In silico variants of an antibody Fv against a DUF3240 domain-containing protein from Zeimonas

Target, the DUF3240 domain-containing protein from Zeimonas (possibly one domain of it): MTQGRTDIVLTLVAPAALEEPLVDLLLAMPELAGGFTSSPADGHGTRVPLVGADENVRGRGKRVRIEIALASAALSTLLDAIRQAMPAAPIHFWTMPILDFGSLQ
Starting binder, an antibody Fv with a heavy chain (HC) and a light chain (LC), each numbered sequentially: VH: QVQLVQSGAEVKKPGASVKVSCKASGYTFTSDLISWVRQAPGQGLEWMGWIIRGIGFTSYNQKLQGRVTMTTDTSTSTAYMELRSLRSDDTAVYYCAREPYRDDREVVYWGQGTLVTVSS VL: DIVMTQSPDSLAVSLGERATINCKSSQSHSSDYDLVIYVTWYQQKPGQPPKLLIYWTSNRASGVPDRFSGSGSGTDFTLTISSLQAEDVAVYYCQSKVGLTRTFGQGTKLEIK

Here is the predicted structure of the unmutated complex.
Amino acid sequence: MTQGRTDIVLTLVAPAALEEPLVDLLLAMPELAGGFTSSPADGHGTRVPLVGADENVRGRGKRVRIEIALASAALSTLLDAIRQAMPAAPIHFWTMPILDFGSLQ
Amino acid sequence: QVQLVQSGAEVKKPGASVKVSCKASGYTFTSDLISWVRQAPGQGLEWMGWIIRGIGFTSYNQKLQGRVTMTTDTSTSTAYMELRSLRSDDTAVYYCAREPYRDDREVVYWGQGTLVTVSS
Amino acid sequence: DIVMTQSPDSLAVSLGERATINCKSSQSHSSDYDLVIYVTWYQQKPGQPPKLLIYWTSNRASGVPDRFSGSGSGTDFTLTISSLQAEDVAVYYCQSKVGLTRTFGQGTKLEIK
């Protein structure tokens, strides 16, 4: 068996406008990011830059959260690709270990 | 219906540049991945690179690095491929293609091809 | 850089017989991590752009007859046509998708014997 073990979740929080290009980038690299989900989020706090007049009025930033299950050995390659693609984007990330990963089908 | 329409055939001299356009229609996505592929007469397919239209990010075939530039114009839904410092072995049909996208993973849409002839 | 090598370069098969086209990648799994290389298969007829047959190594694209199948793992991949039809005369290309790059095989010409 030559497949890498899925052992971490990478969570990205990005401006909502970057959802489609981020999804495009991830789908272009299925060996690194074979499964992920996205969900809307509101950003709060001083680390979330506000964009557009709507966000400035309400004081909250519209974001997308993307969660990617992947092999930890692939993490640096995937992050480098995102940095190359969107070098100025205010994207925050963190990782968490996965204890078990699978499909109930 | 998704459609990719390319600019017409071109004849160029060695050392010149060519810029091929690829106009996309029939879908409303704000981002997609456009690939460029060429085929010299009687030869196989050669991947040149791709661009993510929503952010302008590109990846190029290493053999073409430094000579190729892919760009987009979102206001006209048009992707461009420019190849510089043309040589006679750049004579080929140049295709654009929309790579599979989340809901259309089973389909690749191709432009009709653009013949570029490089002759002295 | 990955190189995709197809075999054979050309192949003649009788109508109704099985045709098998192989594709081998130069890149095995990396010492960095165990990666699955995904292979895409295209069919091209003269004067036409390529047509997608198989994506992600083994999934048939929409509208592709079930006589076409893809398989493989590691560095060795196969396109199989279980019962050749006259309309299957074409050149077939495999393509790897690894990270930010794509590479086509050199093509296999399929003819009726």
């Amino acid at each position: 068996m030559t497949q890498g073990r899925t052992d971490i979740v990478l969570t990205l929080v990005a401006p909502a406008a970057l959802e489609e290009p981020l999804v495009d980038l991830l789908l272009a690299m299925p060996e690194l990011a074979g499964g992920f989900t996205s969900s809307p989020a509101d950003g709060h706090g001083t680390r979330v830059p506000l964009v557009g007049a709507d966000e400035n009025v309400r004081g909250r930033g519209k974001r997308v959260r993307i969660e990617i299950a992947l092999a930890s050995a692939a993490l640096s390659t995937l992050l480098d690709a995102i940095r190359q693609a969107m070098p100025a984007a205010p994207i925050h990330f963190w990782t968490m270990p996965i204890l078990d990963f699978g499909s109930l089908q | 219906q998704v459609q990719l329409v390319q600019s017409g055939a071109e004849v160029k001299k060695p050392g010149a540049s060519v810029k091929v356009s690829c106009k996309a229609s029939g879908y409303t996505f704000t981002s997609d991945l456009i690939s460029w592929v060429r085929q010299a007469p009687g030869q196989g397919l050669e991947w040149m690179g791709w661009i993510i239209r929503g952010i302008g990010f590109t990846s190029y075939n290493q053999k073409l690095q430094g000579r190729v530039t892919m760009t987009t114009d979102t206001s006209t839904s048009t992707a461009y491929m420019e190849l510089r410092s043309l040589r006679s072995d750049d004579t080929a049909v140049y295709y654009c293609a929309r790579e599979p996208y989340r809901d259309d993973r089973e389909v690749v849409y191709w432009g009709q091809g653009t013949l570029v002839t490089v002759s002295s | 850089d990955i190189v995709m090598t197809q075999s054979p370069d050309s192949l003649a098969v009788s109508l109704g017989e099985r045709a098998t086209i192989n594709c081998k990648s130069s890149q095995s799994h990396s010492s960095d991590y165990d990666l699955v290389i995904y292979v895409t298969w295209y069919q091209q007829k003269p004067g036409q752009p390529p047509k997608l047959l198989i994506y992600w190594t083994s999934n048939r694209a929409s509208g592709v007859p079930d006589r076409f199948s893809g398989s493989g793992s590691g560095t060795d991949f196969t396109l199989t046509i279980s019962s050749l039809q006259a309309e299957d005369v074409a050149v077939y290309y495999c393509q790897s998708k690894v990270g930010l790059t794509r590479t086509f095989g050199q093509g296999t010409k399929l003819e009726i014997k």
All structures and outcomes here are computed, with binding judged by a model's own assessment of the interface; nothing is measured.

The starting Fv is the baseline for HC Phe57→Val. Phe57, in CDR-H2, lies against target Leu25, Gln84 and Ala85. The variant scores below the baseline, which is kept. The model settles on no reliable pose for Val57, so its contacts are unknown. A likely reason is size: valine offers much less surface than phenylalanine to this largely apolar patch.

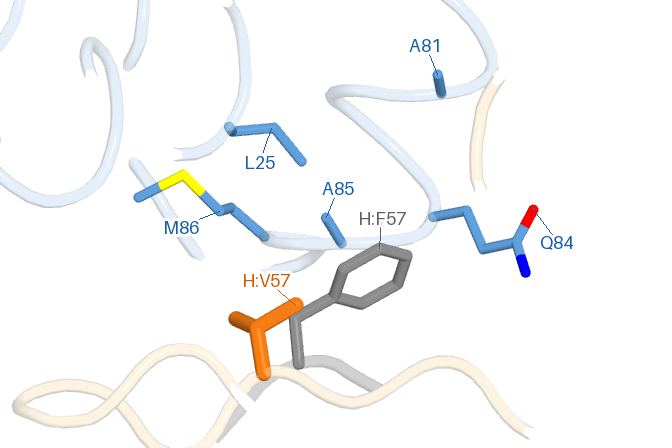
Close-up of HC Phe57→Val near target Leu25, Ala81, Gln84, Ala85 and Met86, with the old side chain gray, the new one orange and target residues blue. The close-ups each come from a single predicted structure, whose polar contacts are dashed; the description keeps to bonds found in a majority of the models.

The next variant carries LC Asp32→Ser. Asp32, in CDR-L1, only grazes target Ala73. Scores are level with the baseline, which stays as it was. Ser32 has no lasting contact with the target, and the position seems too peripheral for its charge to matter much.

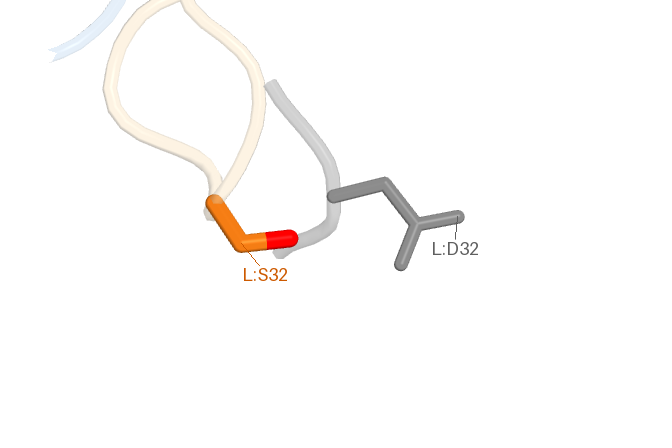
Close-up of LC Asp32→Ser, with no target residue close enough to be drawn.

In CDR-L3, LC Arg102→Val replaces a side chain that hydrogen-bonds to the backbone of target Ala28. Valine at this position scores below the baseline, and arginine is retained. The variant's pose is unreliable, but valine has no polar group in its side chain, so it cannot replace that hydrogen bond.

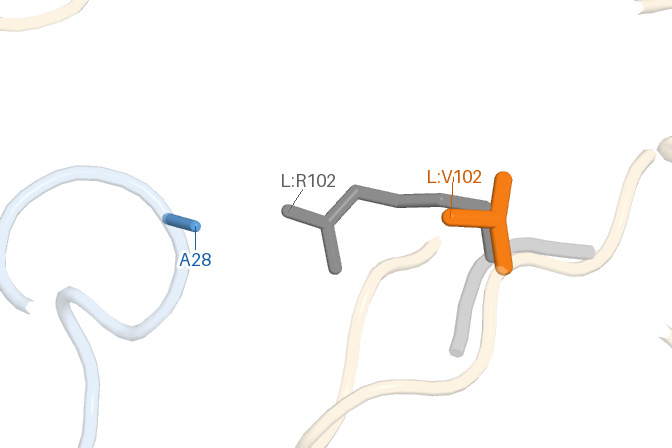
Close-up of LC Arg102→Val near target Ala28, with the variant laid onto the earlier design's pose.

LC Lys97→Leu is also in CDR-L3, where Lys97 makes only slight contact with target Glu31. This variant scores above the baseline and becomes the new one. Leu97 rests against target Pro30, an apolar pairing that probably suits leucine better than a charged lysine.

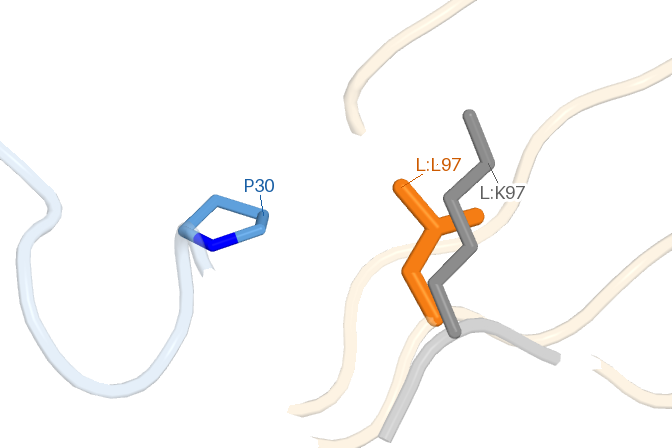
Close-up of LC Lys97→Leu near target Pro30.

Three mutations come together in HC Leu33→Phe + LC Asp34→Asn + LC Tyr38→His. HC Leu33, in CDR-H1, sits at the margin of target Asp24 and Ala28. In CDR-L1, LC Asp34 forms a salt bridge with target Arg5, and LC Tyr38 covers target Pro30 and Glu31. The variant scores far below the baseline and is dropped. No dependable pose emerges, and the mutations cannot be separated. One plausible contributor is the loss of charge at LC position 34, since asparagine cannot form the salt bridge.

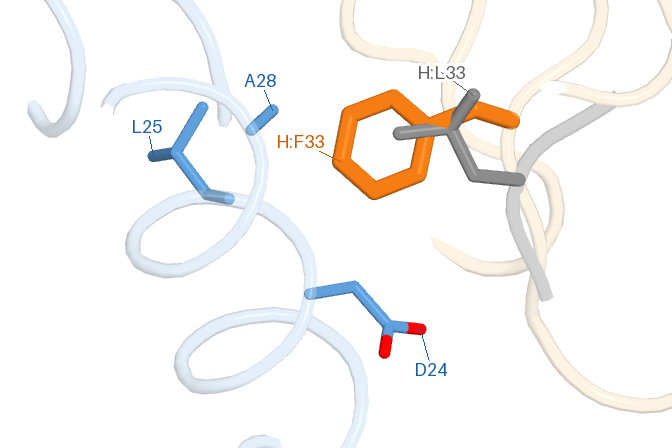
Close-up of HC Leu33→Phe near target Asp24, Leu25 and Ala28.

HC Glu99→Arg changes a CDR-H3 residue that has no stable contact with the target. It scores far below the baseline, so glutamate remains. The pose is again unreliable, and the contacts do not explain the size of the drop. The mutation reverses the charge and adds bulk, which this loop may not accommodate in its present setting.

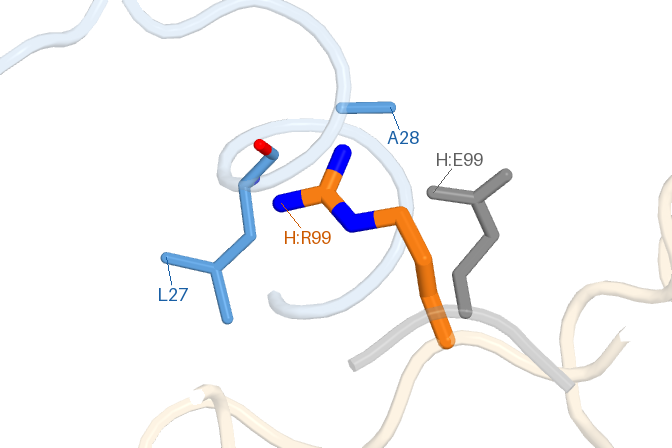
Close-up of HC Glu99→Arg near target Leu27 and Ala28, with the variant laid onto the earlier design's pose.

The next variant combines HC Tyr101→Leu + LC Tyr33→Asn + LC Val98→Ser. HC Tyr101, in CDR-H3, lies against target Leu27. LC Tyr33, in CDR-L1, has no steady contact in this baseline, and LC Val98, in CDR-L3, only brushes target Glu31. Together they score above the baseline and are all carried forward. The binder shifts on the target: HC Leu101 now meets target Asp24, Leu27 and Ala28, and the side chain of HC Arg105 gains a hydrogen bond to the backbone of Leu27. In exchange, HC Ser31 leaves target Glu20 and Pro21, and HC Asp32 loses its backbone hydrogen bond to Asp24. The two light-chain positions gain no firm contact. Leucine's compact, apolar side chain may suit Leu27 and Ala28, but its share of the gain is not isolated.

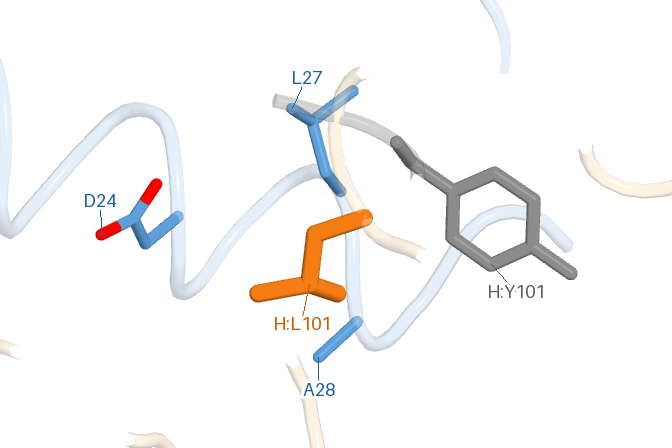
Close-up of HC Tyr101→Leu near target Asp24, Leu27 and Ala28.

HC Glu99→Arg returns in this new setting, paired with LC Tyr38→Leu. Glu99 still has no steady target contact, while Tyr38 lies against target Pro30 and Glu31. The pair scores above the baseline and replaces it. The side chain of HC Arg99 now hydrogen-bonds to the backbone of target Leu27, and LC Leu38 keeps both of its predecessor's neighbors. LC Arg102 also gains a salt bridge with target Glu31, although HC Arg102 loses one with Glu20 and HC Arg105 loses its hydrogen bond to Leu27. A likely reason is that arginine brings a polar, charged group within reach of the target where glutamate had no contact. The effect of Leu38 remains unseparated.

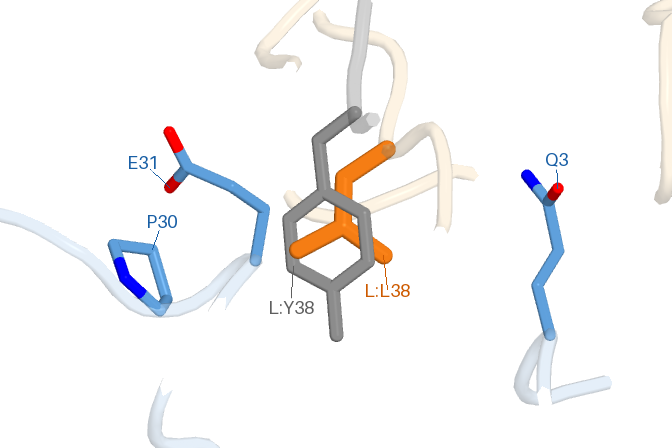
Close-up of LC Tyr38→Leu near target Gln3, Pro30 and Glu31.

LC Thr57→Asp + LC Ser98→His alters two light-chain loops. Thr57, in CDR-L2, does not touch the target steadily, and Ser98 is only marginally in contact with target Glu31. This variant scores above the baseline, and both mutations are kept. Yet Asp57 still lacks a stable contact, His98 is as marginal as serine was, and HC Leu33 loses its packing against target Ala28. The contacts do not explain the gain.

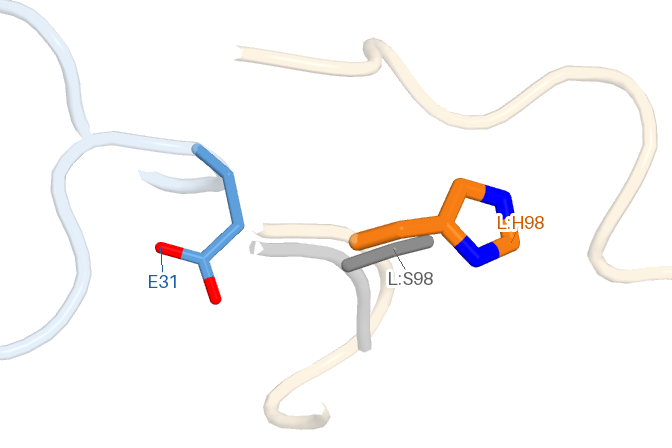
Close-up of LC Ser98→His near target Glu31.

HC Arg99→Lys + LC Leu38→Ala trims two residues with defined roles: the Arg99 side chain hydrogen-bonds to the backbone of target Leu27, and Leu38 covers target Pro30 and Glu31. The variant scores below the baseline, which is unchanged. Lys99 now only skims Leu27, and Ala38 has slight contact with Glu31 alone. Nearby, LC Leu97 leaves Pro30 and LC Leu100 loses its backbone hydrogen bond to Glu31. Alanine is probably too small to fill leucine's place, though the lysine may contribute equally.

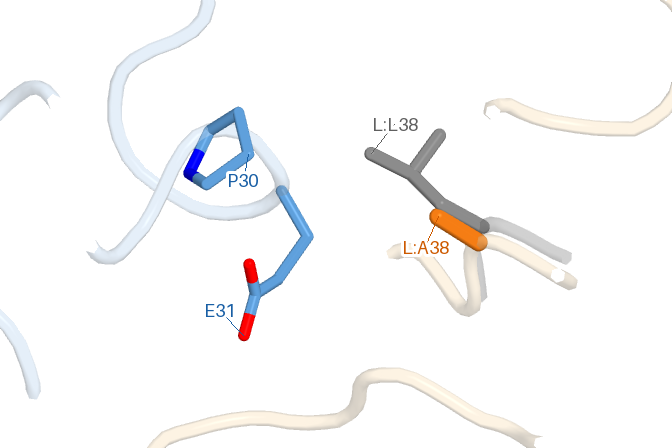
Close-up of LC Leu38→Ala near target Pro30 and Glu31.

HC Arg102→Leu + LC Leu97→Ile + LC Leu100→Asn involves three CDR-L3 and CDR-H3 contact residues. HC Arg102 makes a side-chain hydrogen bond to the backbone of target Glu20, a salt bridge with Asp24 and contact with Val23. LC Leu97 lies on target Pro30 and Glu31; LC Leu100 sits among Met29, Leu32 and Thr77, with a backbone hydrogen bond to Glu31. The variant scores far below the baseline and is not adopted. The binder takes a different pose, placing HC Leu102 by target Ser76, Thr77 and Asp80, LC Ile97 by Pro87, and LC Asn100 at the fringe of Pro21, Ala85 and Met86. Leucine cannot form the salt bridge to Asp24, which may help to unseat the original pose, but the three effects are entangled.

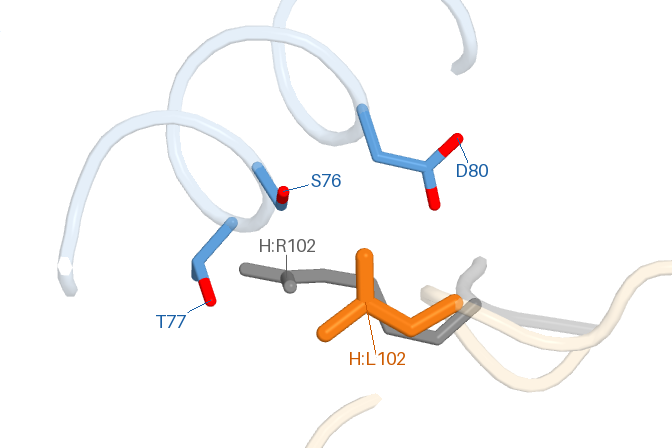
Close-up of HC Arg102→Leu near target Ser76, Thr77 and Asp80, with the old binder laid onto the new pose.

In HC Arg99→Glu + LC Asp34→Glu + LC His98→Ala, Arg99 holds its hydrogen bond to the backbone of target Leu27. Asp34 makes light contact with target Gln3, Gly4 and Ala73, and His98 with Glu31. Together the mutations score below the baseline, which stands. LC Glu34 does form a salt bridge with target Arg5, but HC Glu99 has no steady contact and LC Ala98 remains marginal. HC Arg105 regains a hydrogen bond to Leu27, while HC Phe57 leaves Ala81. The new salt bridge evidently does not offset the other changes; losing the Arg99 hydrogen bond is a reasonable suspect.

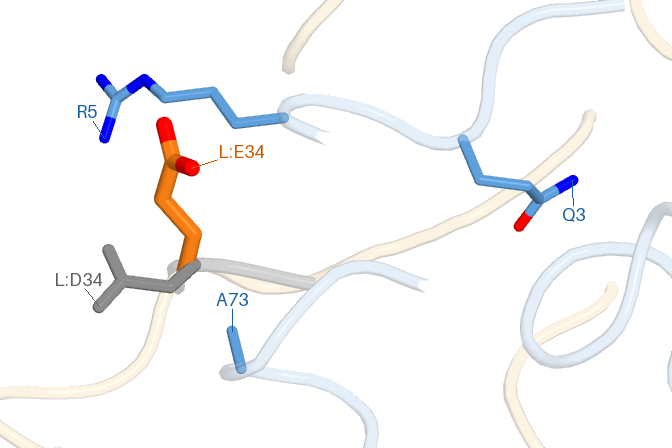
Close-up of LC Asp34→Glu near target Gln3, Arg5 and Ala73.

HC Ile55→Ser + LC Asn33→Lys + LC His98→Ala begins with Ile55, in CDR-H2, against target Pro21 and Leu25. LC Asn33 makes a backbone hydrogen bond to target Gln3, and LC His98 is marginal at Glu31. The variant scores below the baseline and goes no further. The pose shifts: HC Ser55 reaches only Pro21, LC Lys33 trades its hydrogen bond for slight contact with Ser76, and LC Ala98 stays marginal. Serine is smaller and more polar than isoleucine, a probable disadvantage beside Leu25, though not an isolated one.

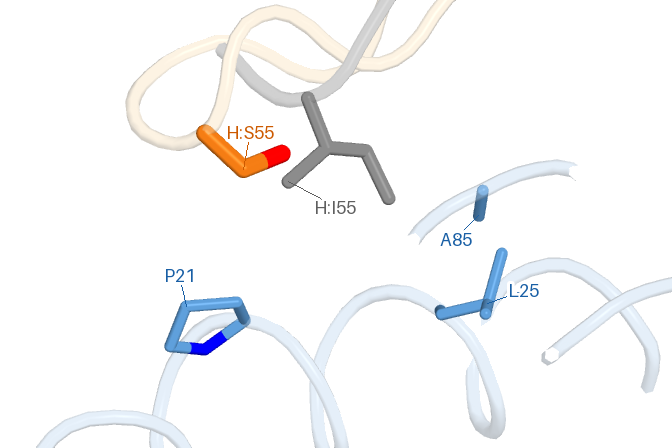
Close-up of HC Ile55→Ser near target Pro21, Leu25 and Ala85.

A larger residue enters the same HC position in HC Ile55→Phe + HC Arg102→Gly + LC Val36→Leu. Ile55 touches target Pro21 and Leu25; Arg102 has its links to Glu20, Val23 and Asp24; LC Val36, in CDR-L1, lies against Gly4. This variant scores far below the baseline, which remains in place. In the shifted pose HC Phe55 has no steady contact, HC Gly102 makes only a backbone hydrogen bond to target Asp80, and LC Leu36 approaches Ala88. Glycine has no side chain with which to replace arginine's salt bridge, a likely part of the loss.

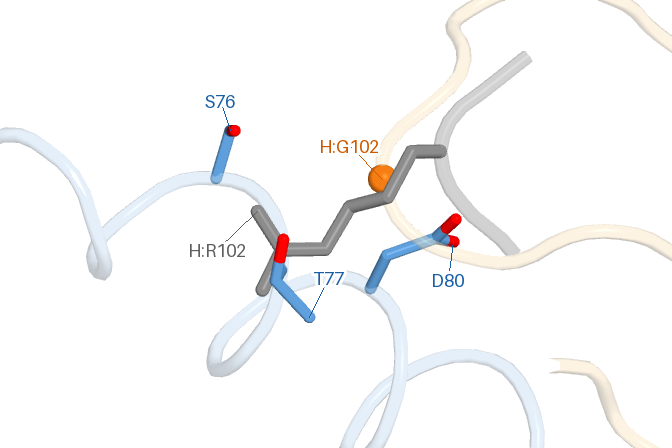
Close-up of HC Arg102→Gly near target Ser76, Thr77 and Asp80, with the old binder laid onto the new pose.

HC Ile52→Met + LC Leu38→Phe + LC Leu97→Lys changes three apolar contact residues. HC Ile52, in CDR-H2, sits on target Leu25 and Ala28, while LC Leu38 and Leu97 both cover Pro30 and Glu31. The variant scores far below the baseline and is set aside. HC Met52 contacts Asp24 and Leu25 but not Ala28, LC Phe38 turns to Thr2 and Glu31, and LC Lys97 has only weak contact with Glu31. Both light-chain residues thus leave Pro30, and lysine's charge is a poor match for that apolar surface; the individual shares are unknown.

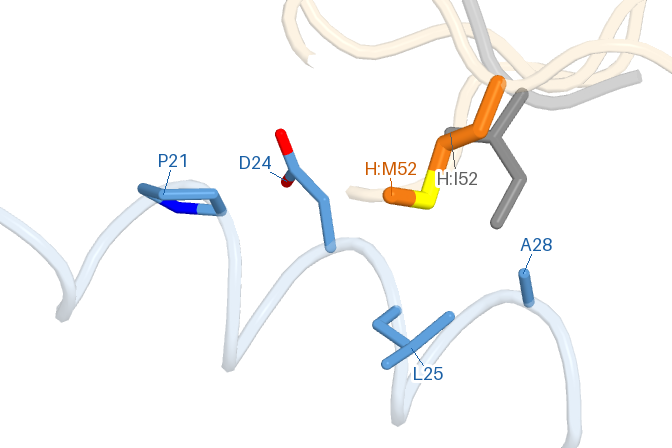
Close-up of HC Ile52→Met near target Pro21, Asp24, Leu25 and Ala28.

HC Gly54→Ser + LC His98→Ser pairs a CDR-H2 residue without steady target contact with the marginal His98 beside Glu31. It scores level with the baseline, so neither mutation is carried forward. HC Ser54 gains a hydrogen bond to target Asp24, and LC Ser98 stays marginal. Meanwhile, LC Val36 loses contact with Gly4 and LC Leu97 with Pro30, which may cancel the benefit of the added hydrogen bond.

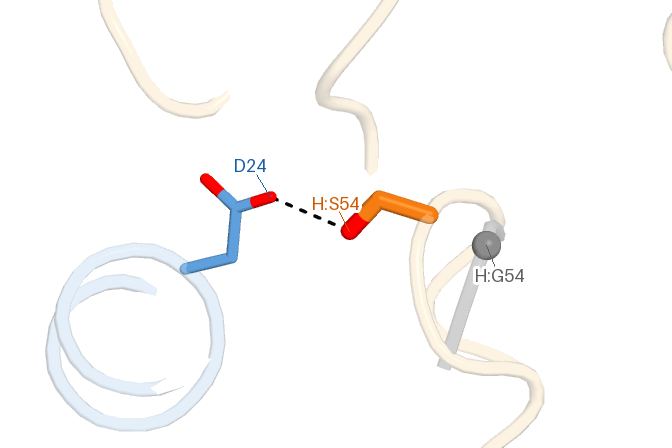
Close-up of HC Gly54→Ser near target Asp24.

The overall best is therefore the baseline established by LC Thr57→Asp + LC Ser98→His, which also carries LC Lys97→Leu, HC Tyr101→Leu, LC Tyr33→Asn, HC Glu99→Arg and LC Tyr38→Leu. It scores far above the starting Fv, with a confidently predicted interface.

Final binder, HC and LC: VH: QVQLVQSGAEVKKPGASVKVSCKASGYTFTSDLISWVRQAPGQGLEWMGWIIRGIGFTSYNQKLQGRVTMTTDTSTSTAYMELRSLRSDDTAVYYCARRPLRDDREVVYWGQGTLVTVSS VL: DIVMTQSPDSLAVSLGERATINCKSSQSHSSDNDLVILVTWYQQKPGQPPKLLIYWDSNRASGVPDRFSGSGSGTDFTLTISSLQAEDVAVYYCQSLHGLTRTFGQGTKLEIK

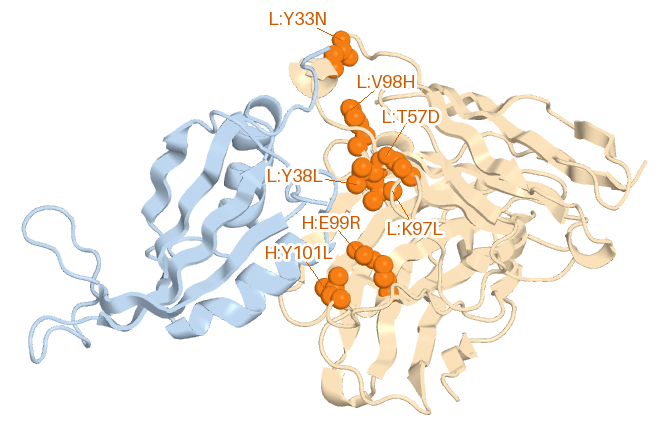
The whole final complex, with the target pale blue, the binder pale orange and the side chains that differ from the start shown as orange spheres.

For this target, the predictions favor an apolar heavy-chain surface over the helix residues around Leu25 and Ala28. HC Phe57 should stay large and aromatic, as the valine result shows most directly. HC Ile52, Ile55 and Leu101 supply further apolar contact; serine or phenylalanine at 55 and methionine at 52 appear only in losing combinations, so the case for isoleucine there is suggestive.

Around this surface, the predictions favor arginines. HC Arg102 bridges to target Asp24, and both variants lacking it score far lower, though never as single mutations. HC Arg99 reaches the backbone of Leu27, but its value depends on context: arginine fails in the early setting and succeeds only after the pose has shifted. LC Arg102 is better supported, because its replacement by valine was tested alone.

Against target Pro30 and Glu31, the light chain is predicted to do best with mid-sized apolar side chains. Leucine at LC 97 is clearly favored over lysine; leucine at LC 38 fits the pattern, with alanine and phenylalanine both in lower-scoring combinations. LC positions 32 and 98 look tolerant or unresolved, and the benefit of LC Asp57 has no visible contact behind it. The main things to avoid are shrinking the apolar contacts, removing the arginines that reach the target, and assuming that one added polar contact, such as HC Ser54 to Asp24 or LC Glu34 to Arg5, will raise the score by itself.